# A nanobody against the helical face of a plasmid stabilization protein

## The target and its site

The target is a plasmid stabilization system protein from *Calycomorphotria hydatis*, and the sequence shown may be only one domain of it. Proteins with this name generally belong to toxin–antitoxin systems, which help bacteria retain their plasmids.

Target sequence: MSYRVVFTPRAERELDQATDWWSENRDHFQAANWYIGFSDKIYGLADNPLLWPVADENDLVDFEVRQLNYGLSSHPTHRALFTVIEPDVVLVLTIRHLAQHRLTADDLDVTPN

The site is mostly helical. It mixes acidic residues (Glu12, Asp16, Asp20, Asp40 and, in a loop, Asp47) with Thr19, Ser23, His28, Ala31, Ala32, Tyr35, Ile36, Tyr43 and Gly44.

The binder is a nanobody, numbered here sequentially along its chain rather than by an antibody scheme.

Starting nanobody: QVQLQESGGGLVQAGGSLRLSCAASGRTSSLYSMGWFRQAPGKEREFVAAVIWKRDFSYYADSVKGRFTISRDNAKNTVFLQMNSLKPEDTAVYYCAGGERPGLLGPSAPYDYWGKGTQVTVSS

Here is the predicted structure of the unmutated complex.
């Protein structure tokens, strides 16, 4: 009962861009810890992805959007927005800094349908 | 598509050192990460360490931090695990793993390729 976790091309680029920010504005060690920790938590969505809360952005689309928060400390800095596609896929739609709050439906439209 | 071959296992006394190697062959340009897992008899497989090619990021399980070092040789598509200050608890079959997916690193990641393993035995 394990889901296959898949990143959209957008989410993949956003992970890389955020990692570059950590490397350039903090240090290599923090960048590695953030990247590894967040990636590991995201791949943990393979187990029980429906236990994670529905995102506020769920009102923008006609499919269910959920969120997963992460930070190096107890205070999260980023979130991943994802949807569950039956029977066994978790699609990671976007990765955002928590201060980036102005998402639109276009930011979440990653399916070819 | 990608084959992984471990080497360097063996018998060593507690406090000793071993160096494991994992050579990747085939379509190796598709690899994002490589790492090591281990499995002791009667236990579940556990993460040991991993490295991401493009960023030279490395990550270690808490049980091996400060004692084990993962490194790589890009020219040979090879990853090494230097194991120092070995303890009897480190006795296990060590498996090399490789991943093709972005962000694929750490214990929860679904690695795509696995080696057949190499035995490490640490005697008291």
């Amino acid at each position: 009962m394990s889901y296959r976790v898949v990143f959209t091309p957008r989410a993949e680029r956003e992970l890389d861009q955020a990692t570059d920010w950590w490397s350039e504005n903090r240090d290599h060690f923090q960048a590695a810890n953030w990247y590894i920790g967040f990636s590991d938590k995201i791949y943990g969505l393979a187990d029980n992805p429906l236990l994670w809360p529905v995102a506020d952005e769920n009102d923008l689309v006609d499919f269910e959007v959920r969120q997963l928060n992460y930070g190096l400390s107890s205070h999260p800095t980023h979130r991943a927005l994802f949807t569950v596609i039956e029977p066994d896929v978790v699609l990671v739609l976007t990765i955002r800094h928590l201060a980036q709050h102005r998402l639109t439906a276009d930011d979440l439209d990653v399916t070819p349908n | 598509q990608v084959q992984l071959q471990e080497s360097g296992g063996g018998l060593v006394q507690a406090g000793g050192s071993l160096r494991l190697s994992c050579a990747a062959s085939g379509r190796t340009s598709s690899l994002y990460s490589m790492g090591w897992f281990r499995q002791a008899p009667g236990k579940e497989r556990e993460f040991v360490a991993a490295v991401i090619w493009k960023r030279d990021f490395s990550y270690y399980a808490d049980s091996v931090k400060g004692r084990f070092t993962i490194s790589r040789d890009n020219a040979k598509n090879t990853v090494f695990l230097q194991m120092n200050s070995l303890k009897p608890e480190d006795t296990a079959v060590y498996y090399c793993a490789g991943g093709e997916r972005p962000g694929l690193l750490g214990p929860s990641a679904p690695y795509d390729y696995w080696g057949k393993g190499t035995q490490v035995t640490v005697s008291s």

In the starting model, CDR2 and CDR3 made the main contacts. From CDR2, Arg55 formed salt bridges with the target's Asp16 and Asp20, Phe57 lay among Thr19, His28, Ala31, Ala32 and Tyr35, and Ile52 and Tyr59 sat against Tyr35 and Ile36. From CDR3, Leu104 and Pro110 rested on Tyr43, and Leu105 on Ile36. These structures and outcomes are all computed by a structure prediction model, not measured, and real binding may differ.

## CDR2 and its neighbors in CDR3

The variant Arg55Ala + Tyr59Lys + Pro107Val was predicted to bind far worse than the current lead, which was still the starting design. Arg55 had paired with the target's Asp16 and Asp20, hydrogen-bonded to the backbone of Asp16 and packed against Thr19. Tyr59 had covered Ile36, while Pro107 only grazed Asp40. The variant's own pose was too uncertain to read. Alanine carries no charge to pair with the two aspartates, which probably mattered, but the three substitutions were not separated. The lead stayed as it was.

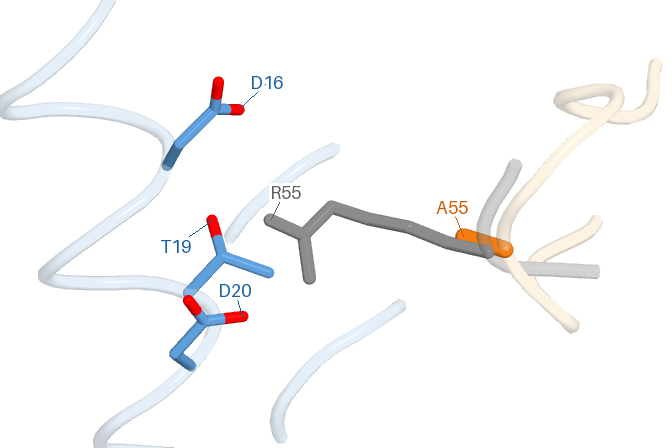
Close-up of Arg55Ala laid onto the earlier design's pose, with the old side chain gray, the new one orange and the target's Asp16, Thr19 and Asp20 blue. The close-ups each come from a single predicted structure, whose polar contacts are dashed; the description keeps to bonds found in a majority of the models.

Leu105His, in CDR3, ranked about the same as the current lead and was not carried forward. Leucine had packed against the target's Ile36, whereas histidine made only slight contact with Tyr35. The contacts do not explain why this apparent loss cost so little.

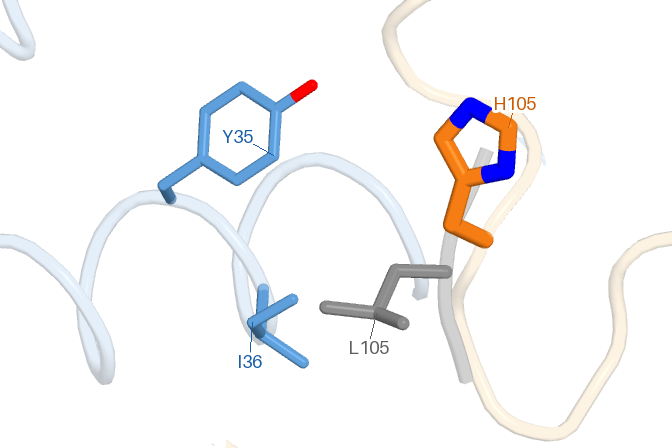
Close-up of Leu105His, with the target's Tyr35 and Ile36 drawn.

With Phe57Arg, in CDR2, predicted affinity was lower, and the lead was kept. Phe57 had been surrounded by the target's Thr19, His28, Ala31, Ala32 and Tyr35. No trustworthy pose emerged for arginine, so its new contacts are unknown. Loss of the aromatic ring from this largely nonpolar surface is a likely reason.

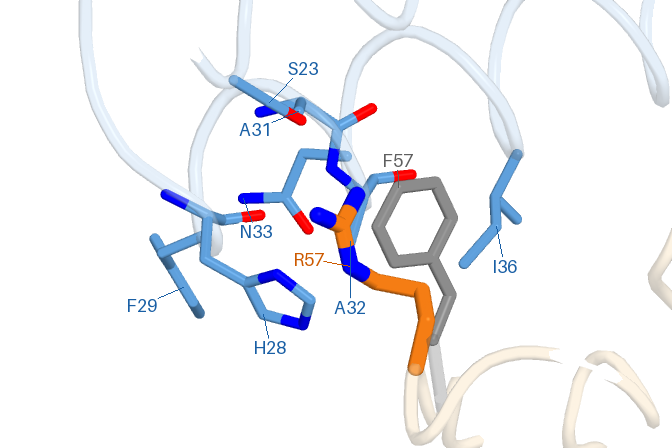
Close-up of Phe57Arg laid onto the earlier design's pose, with the target's Ser23, His28, Phe29, Ala31, Ala32, Asn33 and Ile36 drawn.

Asp56Ile + Tyr59Met + Arg101Trp ranked far worse than the current lead, which remained in place. Of the three original residues, only Tyr59 had a substantial contact, with the target's Ile36. Asp56 brushed His28, and Arg101 just reached Val5 and Tyr43. The new pose could not be relied on, and these modest starting contacts do not account for so large a drop or show which substitution caused it.

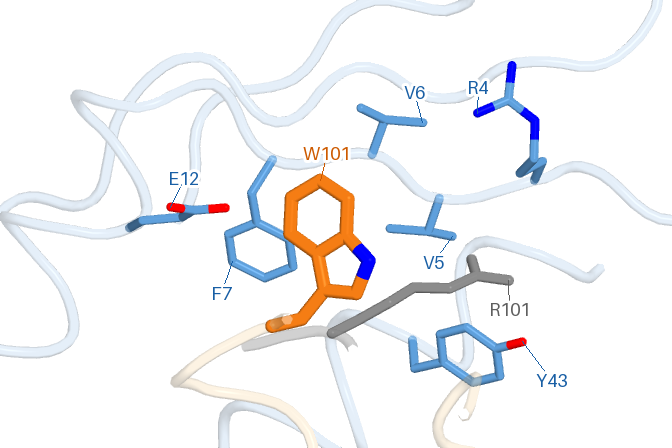
Close-up of Arg101Trp, with the target's Arg4, Val5, Val6, Phe7, Glu12 and Tyr43 drawn.

Tyr59Leu, tried alone, left predicted binding essentially unchanged, and the lead did not move. Tyrosine and leucine both packed against the target's Ile36. Leucine is also hydrophobic, which may be enough to preserve this contact.

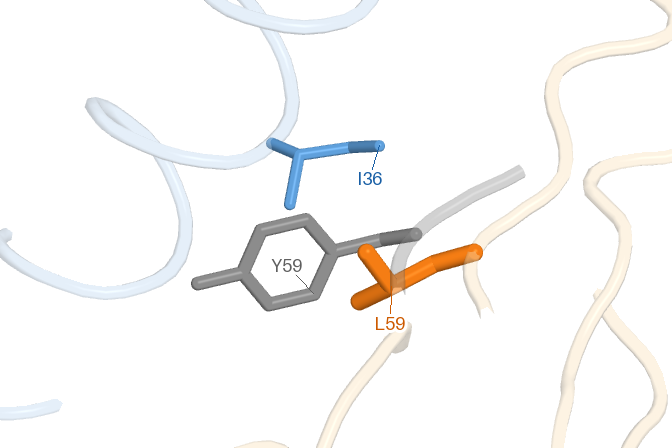
Close-up of Tyr59Leu, with the target's Ile36 drawn.

Gly103Pro, in CDR3, was predicted to bind about as well as the current lead and was not adopted. The glycine had offered only a backbone hydrogen bond to the target's Tyr35. Proline packed against Phe7, Leu15, Tyr35, Ser39 and Tyr43, and its backbone hydrogen-bonded to Tyr43. Meanwhile, neighboring Pro102 lost its packing on Glu12 and its own backbone hydrogen bond to Tyr43. The gains and losses may have offset each other.

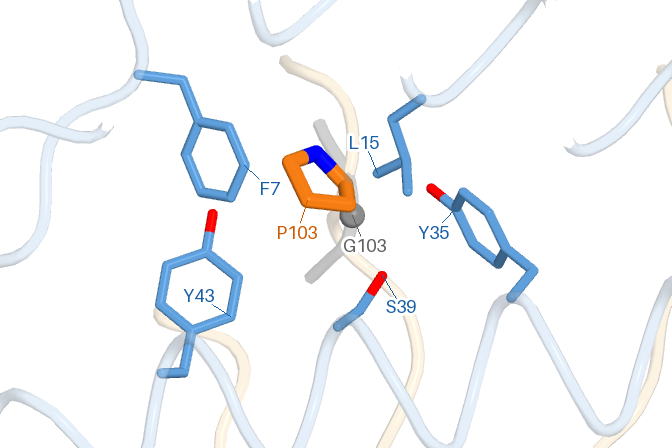
Close-up of Gly103Pro, with the target's Phe7, Leu15, Tyr35, Ser39 and Tyr43 drawn.

## CDR3 over Asp40 and Tyr43, with CDR2 alongside

For Leu104Arg, predicted binding was stronger, and this variant became the current lead. Leucine had packed only on the target's Tyr43. Arginine kept that contact, formed a salt bridge with Asp40, hydrogen-bonded to the Asp40 backbone and also touched Gly44. Elsewhere, the binder lost Pro102's packing on Glu12, Gly103's backbone hydrogen bond to Tyr35 and a hydrogen bond from Ser108 to Asp40. Pairing a positive side chain with an acidic residue plausibly outweighed those losses.

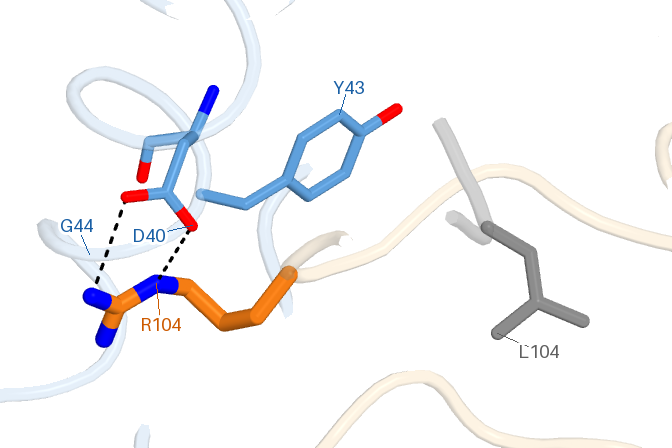
Close-up of Leu104Arg, with the old binder laid onto the new pose and the target's Asp40, Tyr43 and Gly44 drawn.

Phe57Leu + Arg104Leu + Leu105Ile ranked far worse than the current lead and was set aside. Before the change, Phe57 filled its place around the target's Ala31 and Ala32, Arg104 paired with Asp40, and Leu105 packed on Ile36 while its backbone hydrogen-bonded to Asp40. The variant's contacts could not be resolved with confidence. Leucine at 104 cannot form a salt bridge, which may have contributed, but the shares of the three substitutions remain unknown.

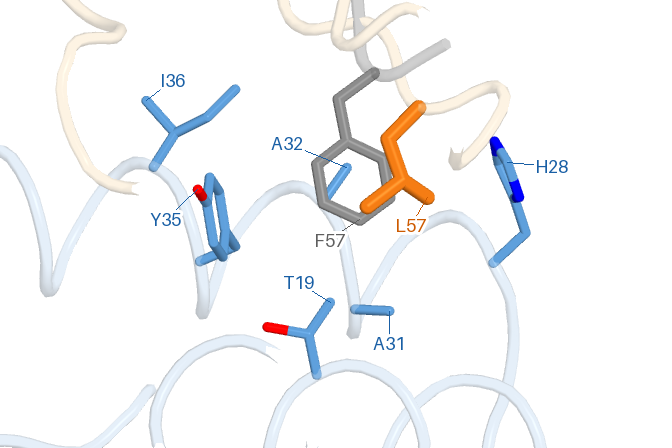
Close-up of Phe57Leu, with the target's Thr19, His28, Ala31, Ala32, Tyr35 and Ile36 drawn.

With Pro110Asn, near the end of CDR3, predicted affinity was higher, and the variant became the current lead. Pro110 had rested on the target's Tyr43 in the starting design, but in the lead tested here it had no lasting contact with the target. Neither did the asparagine, so the contacts leave the improvement unexplained.

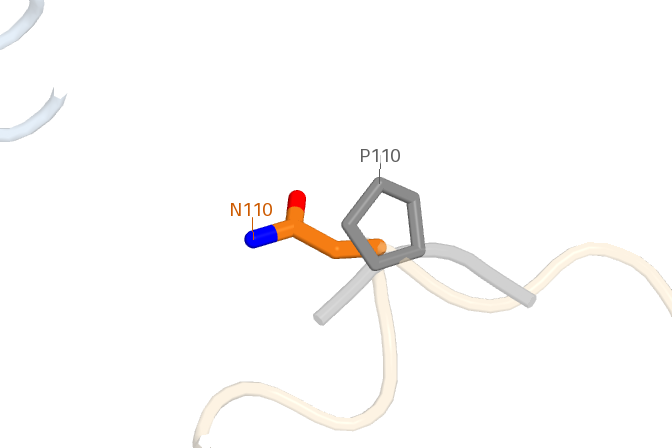
Close-up of Pro110Asn, where no target residue is close enough to be drawn.

Arg55Gly, a single substitution in CDR2, was predicted to bind far worse, so the lead was retained. Arg55 still held the target's Asp16 and Asp20 through salt bridges, with a hydrogen bond to the Asp16 backbone and packing on Thr19. The glycine model gave no dependable pose. Glycine has no charged side chain to replace those interactions, the likeliest reason for the drop.

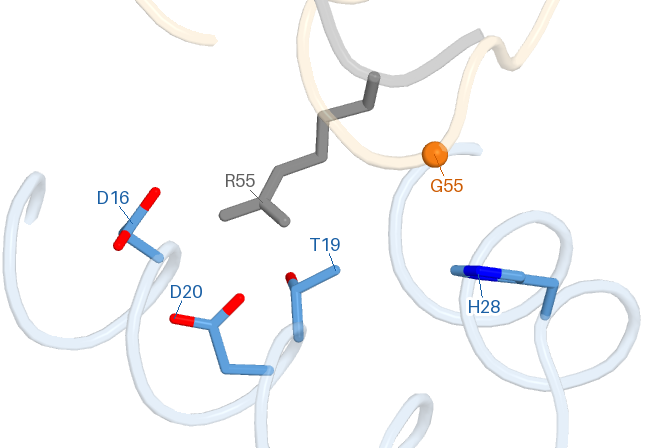
Close-up of Arg55Gly, with the target's Asp16, Thr19, Asp20 and His28 drawn.

Arg104Asn ranked far worse than the current lead and was not kept. Arginine had packed on the target's Asp40 and Tyr43 and formed a salt bridge with Asp40. Asparagine stayed close to Asp40 and hydrogen-bonded to it, but lost Tyr43. The pose also shifted: Arg55 and Arg101 gained packing on Tyr35 and Tyr43 respectively, while Tyr32 lost its hydrogen bond to Tyr35 and Arg55 lost its bond to the Asp16 backbone. Asparagine is neutral, so the missing salt bridge probably explains part of the drop.

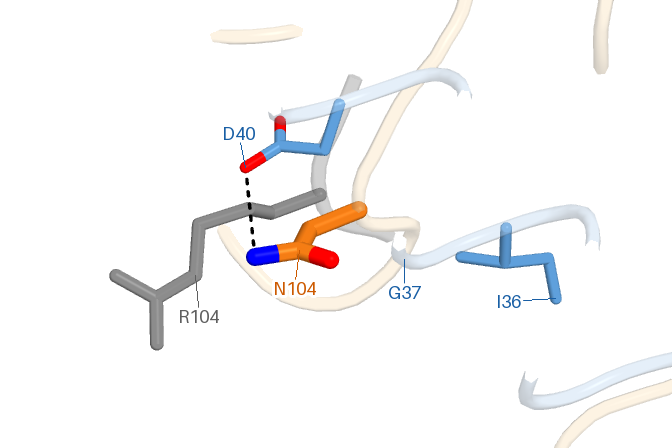
Close-up of Arg104Asn, with the old binder laid onto the new pose and the target's Ile36, Gly37 and Asp40 drawn.

For Arg104Glu, predicted binding was far weaker, and the lead was unchanged. Glutamate still packed on the target's Tyr43 but lost Asp40. Around it, Arg101 gained contact with Tyr43, Pro102 exchanged its packing on Tyr43 for Glu12 and a backbone hydrogen bond to Tyr43, and Ile52 came away from Ile36. A negative side chain would be expected to repel Asp40 rather than pair with it.

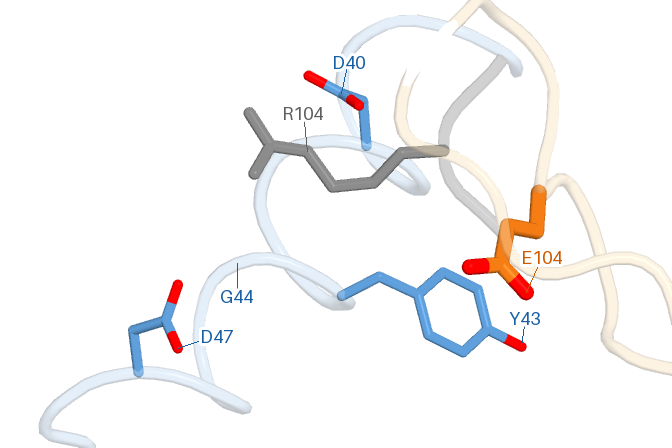
Close-up of Arg104Glu, with the target's Asp40, Tyr43, Gly44 and Asp47 drawn.

## CDR1, CDR2 and CDR3 together

Ser33Ala + Lys54Ser + Pro102Lys was predicted to bind better and became the current lead. Pro102 had packed on the target's Tyr43. Lysine kept that contact and added a salt bridge with Glu12. Positions 33 and 54 had no steady target contact before or after. The new charge pairing is a plausible source of the gain, but no variant tested it apart from the other two substitutions.

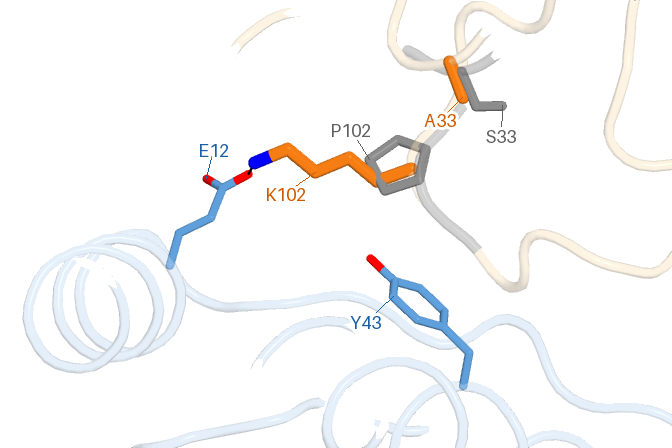
Close-up of Pro102Lys and Ser33Ala, with the target's Glu12 and Tyr43 drawn.

Ser58Thr + Arg104Leu + Leu105Ile ranked far worse and was dropped. Residue 58 touched the target's Ile36 only lightly, as serine or as threonine. Leucine at 104 still packed on Asp40 and Tyr43 but lost the salt bridge, while isoleucine at 105 gave up Ile36 for slight contact with Asp40. The missing charge pairing may have weighed most, though the substitutions were made together.

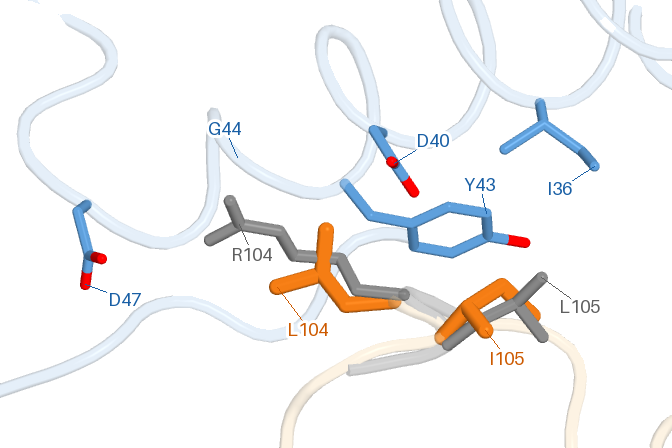
Close-up of Arg104Leu and Leu105Ile, with the target's Ile36, Asp40, Tyr43, Gly44 and Asp47 drawn.

For Tyr32Glu + Tyr59Arg + Leu105His, predicted affinity was far lower, and the lead stood. Tyr32 had hydrogen-bonded to the target's Tyr35, but glutamate found no steady partner. Arg59 kept Ile36 and gained a salt bridge with Asp40, yet Arg104 lost its own. His105 left Ile36 and only skimmed Asp40. The new charge pair may simply have replaced the old one, but the separate effects cannot be untangled.

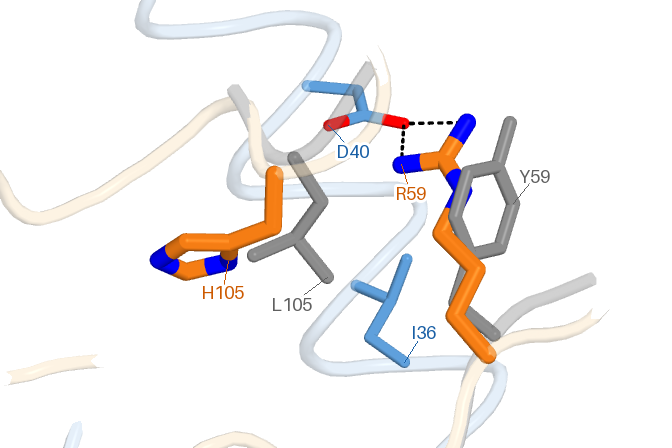
Close-up of Tyr59Arg and Leu105His, with the target's Ile36 and Asp40 drawn.

Tyr32Leu + Phe57Val + Tyr59Val was predicted to bind far worse, leaving the lead in place. The nanobody settled in a different pose: Leu32 packed on the target's Arg4 and Val6, Val57 on Ile85 and Val59 on Thr8. The original contacts of Tyr32 with Tyr35, Phe57 with its helical surroundings and Tyr59 with Ile36 were gone. Two aromatic rings were lost from CDR2 and one from CDR1, which may have loosened the original pose, but no single change can be blamed.

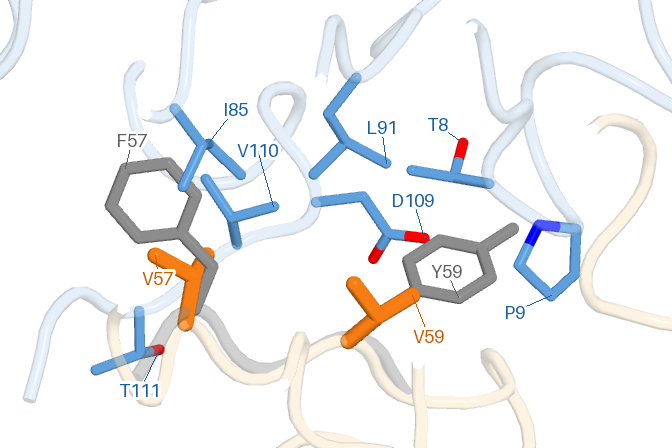
Close-up of Phe57Val and Tyr59Val, with the old binder laid onto the new pose and the target's Thr8, Pro9, Ile85, Leu91, Asp109, Val110 and Thr111 drawn.

Arg55Val ranked far worse than the current lead and was rejected. Again, the arginine's links to the target's Asp16 and Asp20 were at stake, and again the variant had no reliable pose. Valine has bulk but no charge, so bulk alone probably cannot replace arginine here.

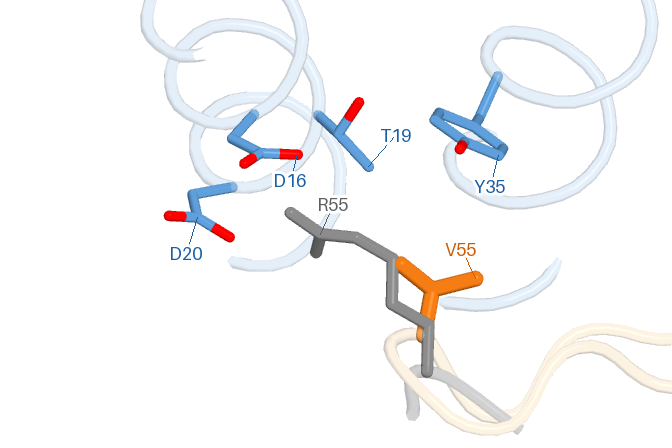
Close-up of Arg55Val laid onto the earlier design's pose, with the target's Asp16, Thr19, Asp20 and Tyr35 drawn.

With Phe57Leu, now tested alone, predicted binding was far weaker, and the lead was kept. Leucine still packed on the target's His28, Ala32 and Tyr35 but lost Thr19 and Ala31. It is hydrophobic but smaller than phenylalanine and not aromatic, which probably left the surface less well covered.

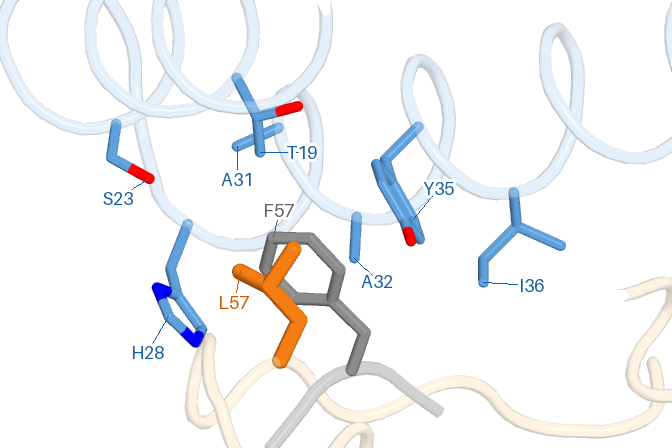
Close-up of Phe57Leu, with the target's Thr19, Ser23, His28, Ala31, Ala32, Tyr35 and Ile36 drawn.

## The complete interface

The overall best was the variant that introduced Ser33Ala + Lys54Ser + Pro102Lys on top of Leu104Arg and Pro110Asn. It ranked far better than the starting design, although its modelled interface is only moderately certain.

Final nanobody: QVQLQESGGGLVQAGGSLRLSCAASGRTSSLYAMGWFRQAPGKEREFVAAVIWSRDFSYYADSVKGRFTISRDNAKNTVFLQMNSLKPEDTAVYYCAGGERKGRLGPSANYDYWGKGTQVTVSS

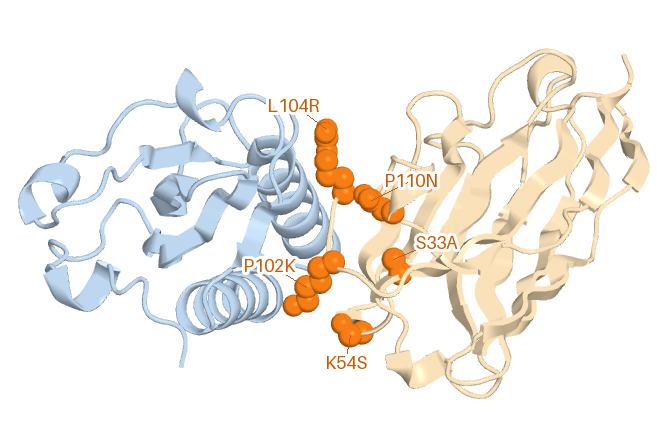
The whole final complex, with the target pale blue, the binder pale orange and the side chains that differ from the start shown as orange spheres.

## What this target wants from a binder

The predictions favor positive side chains facing the target's acidic residues. At binder position 55, arginine serves Asp16 and Asp20; glycine and valine each failed alone, as did alanine in a group. At 104, arginine serves Asp40. Leucine was weaker there, and neutral asparagine and negative glutamate were both much worse. Lysine at 102 may add a useful pairing with Glu12, but its effect was never isolated.

Position 57 appears to need phenylalanine against Thr19, His28, Ala31, Ala32 and Tyr35. Arginine and leucine each lowered predicted affinity there, so neither charge nor a smaller hydrophobic side chain is a good substitute.

Other positions look more forgiving. Leucine matched tyrosine at 59, and in the starting design histidine matched leucine at 105 and proline matched glycine at 103. Poorer results at 59 and 105 came only in grouped variants, so they set no firm rule. Asparagine at 110 was favored for reasons the contacts do not show. The predictions therefore favor keeping Arg55, Phe57 and Arg104, and avoiding neutral or negative replacements at the two arginines.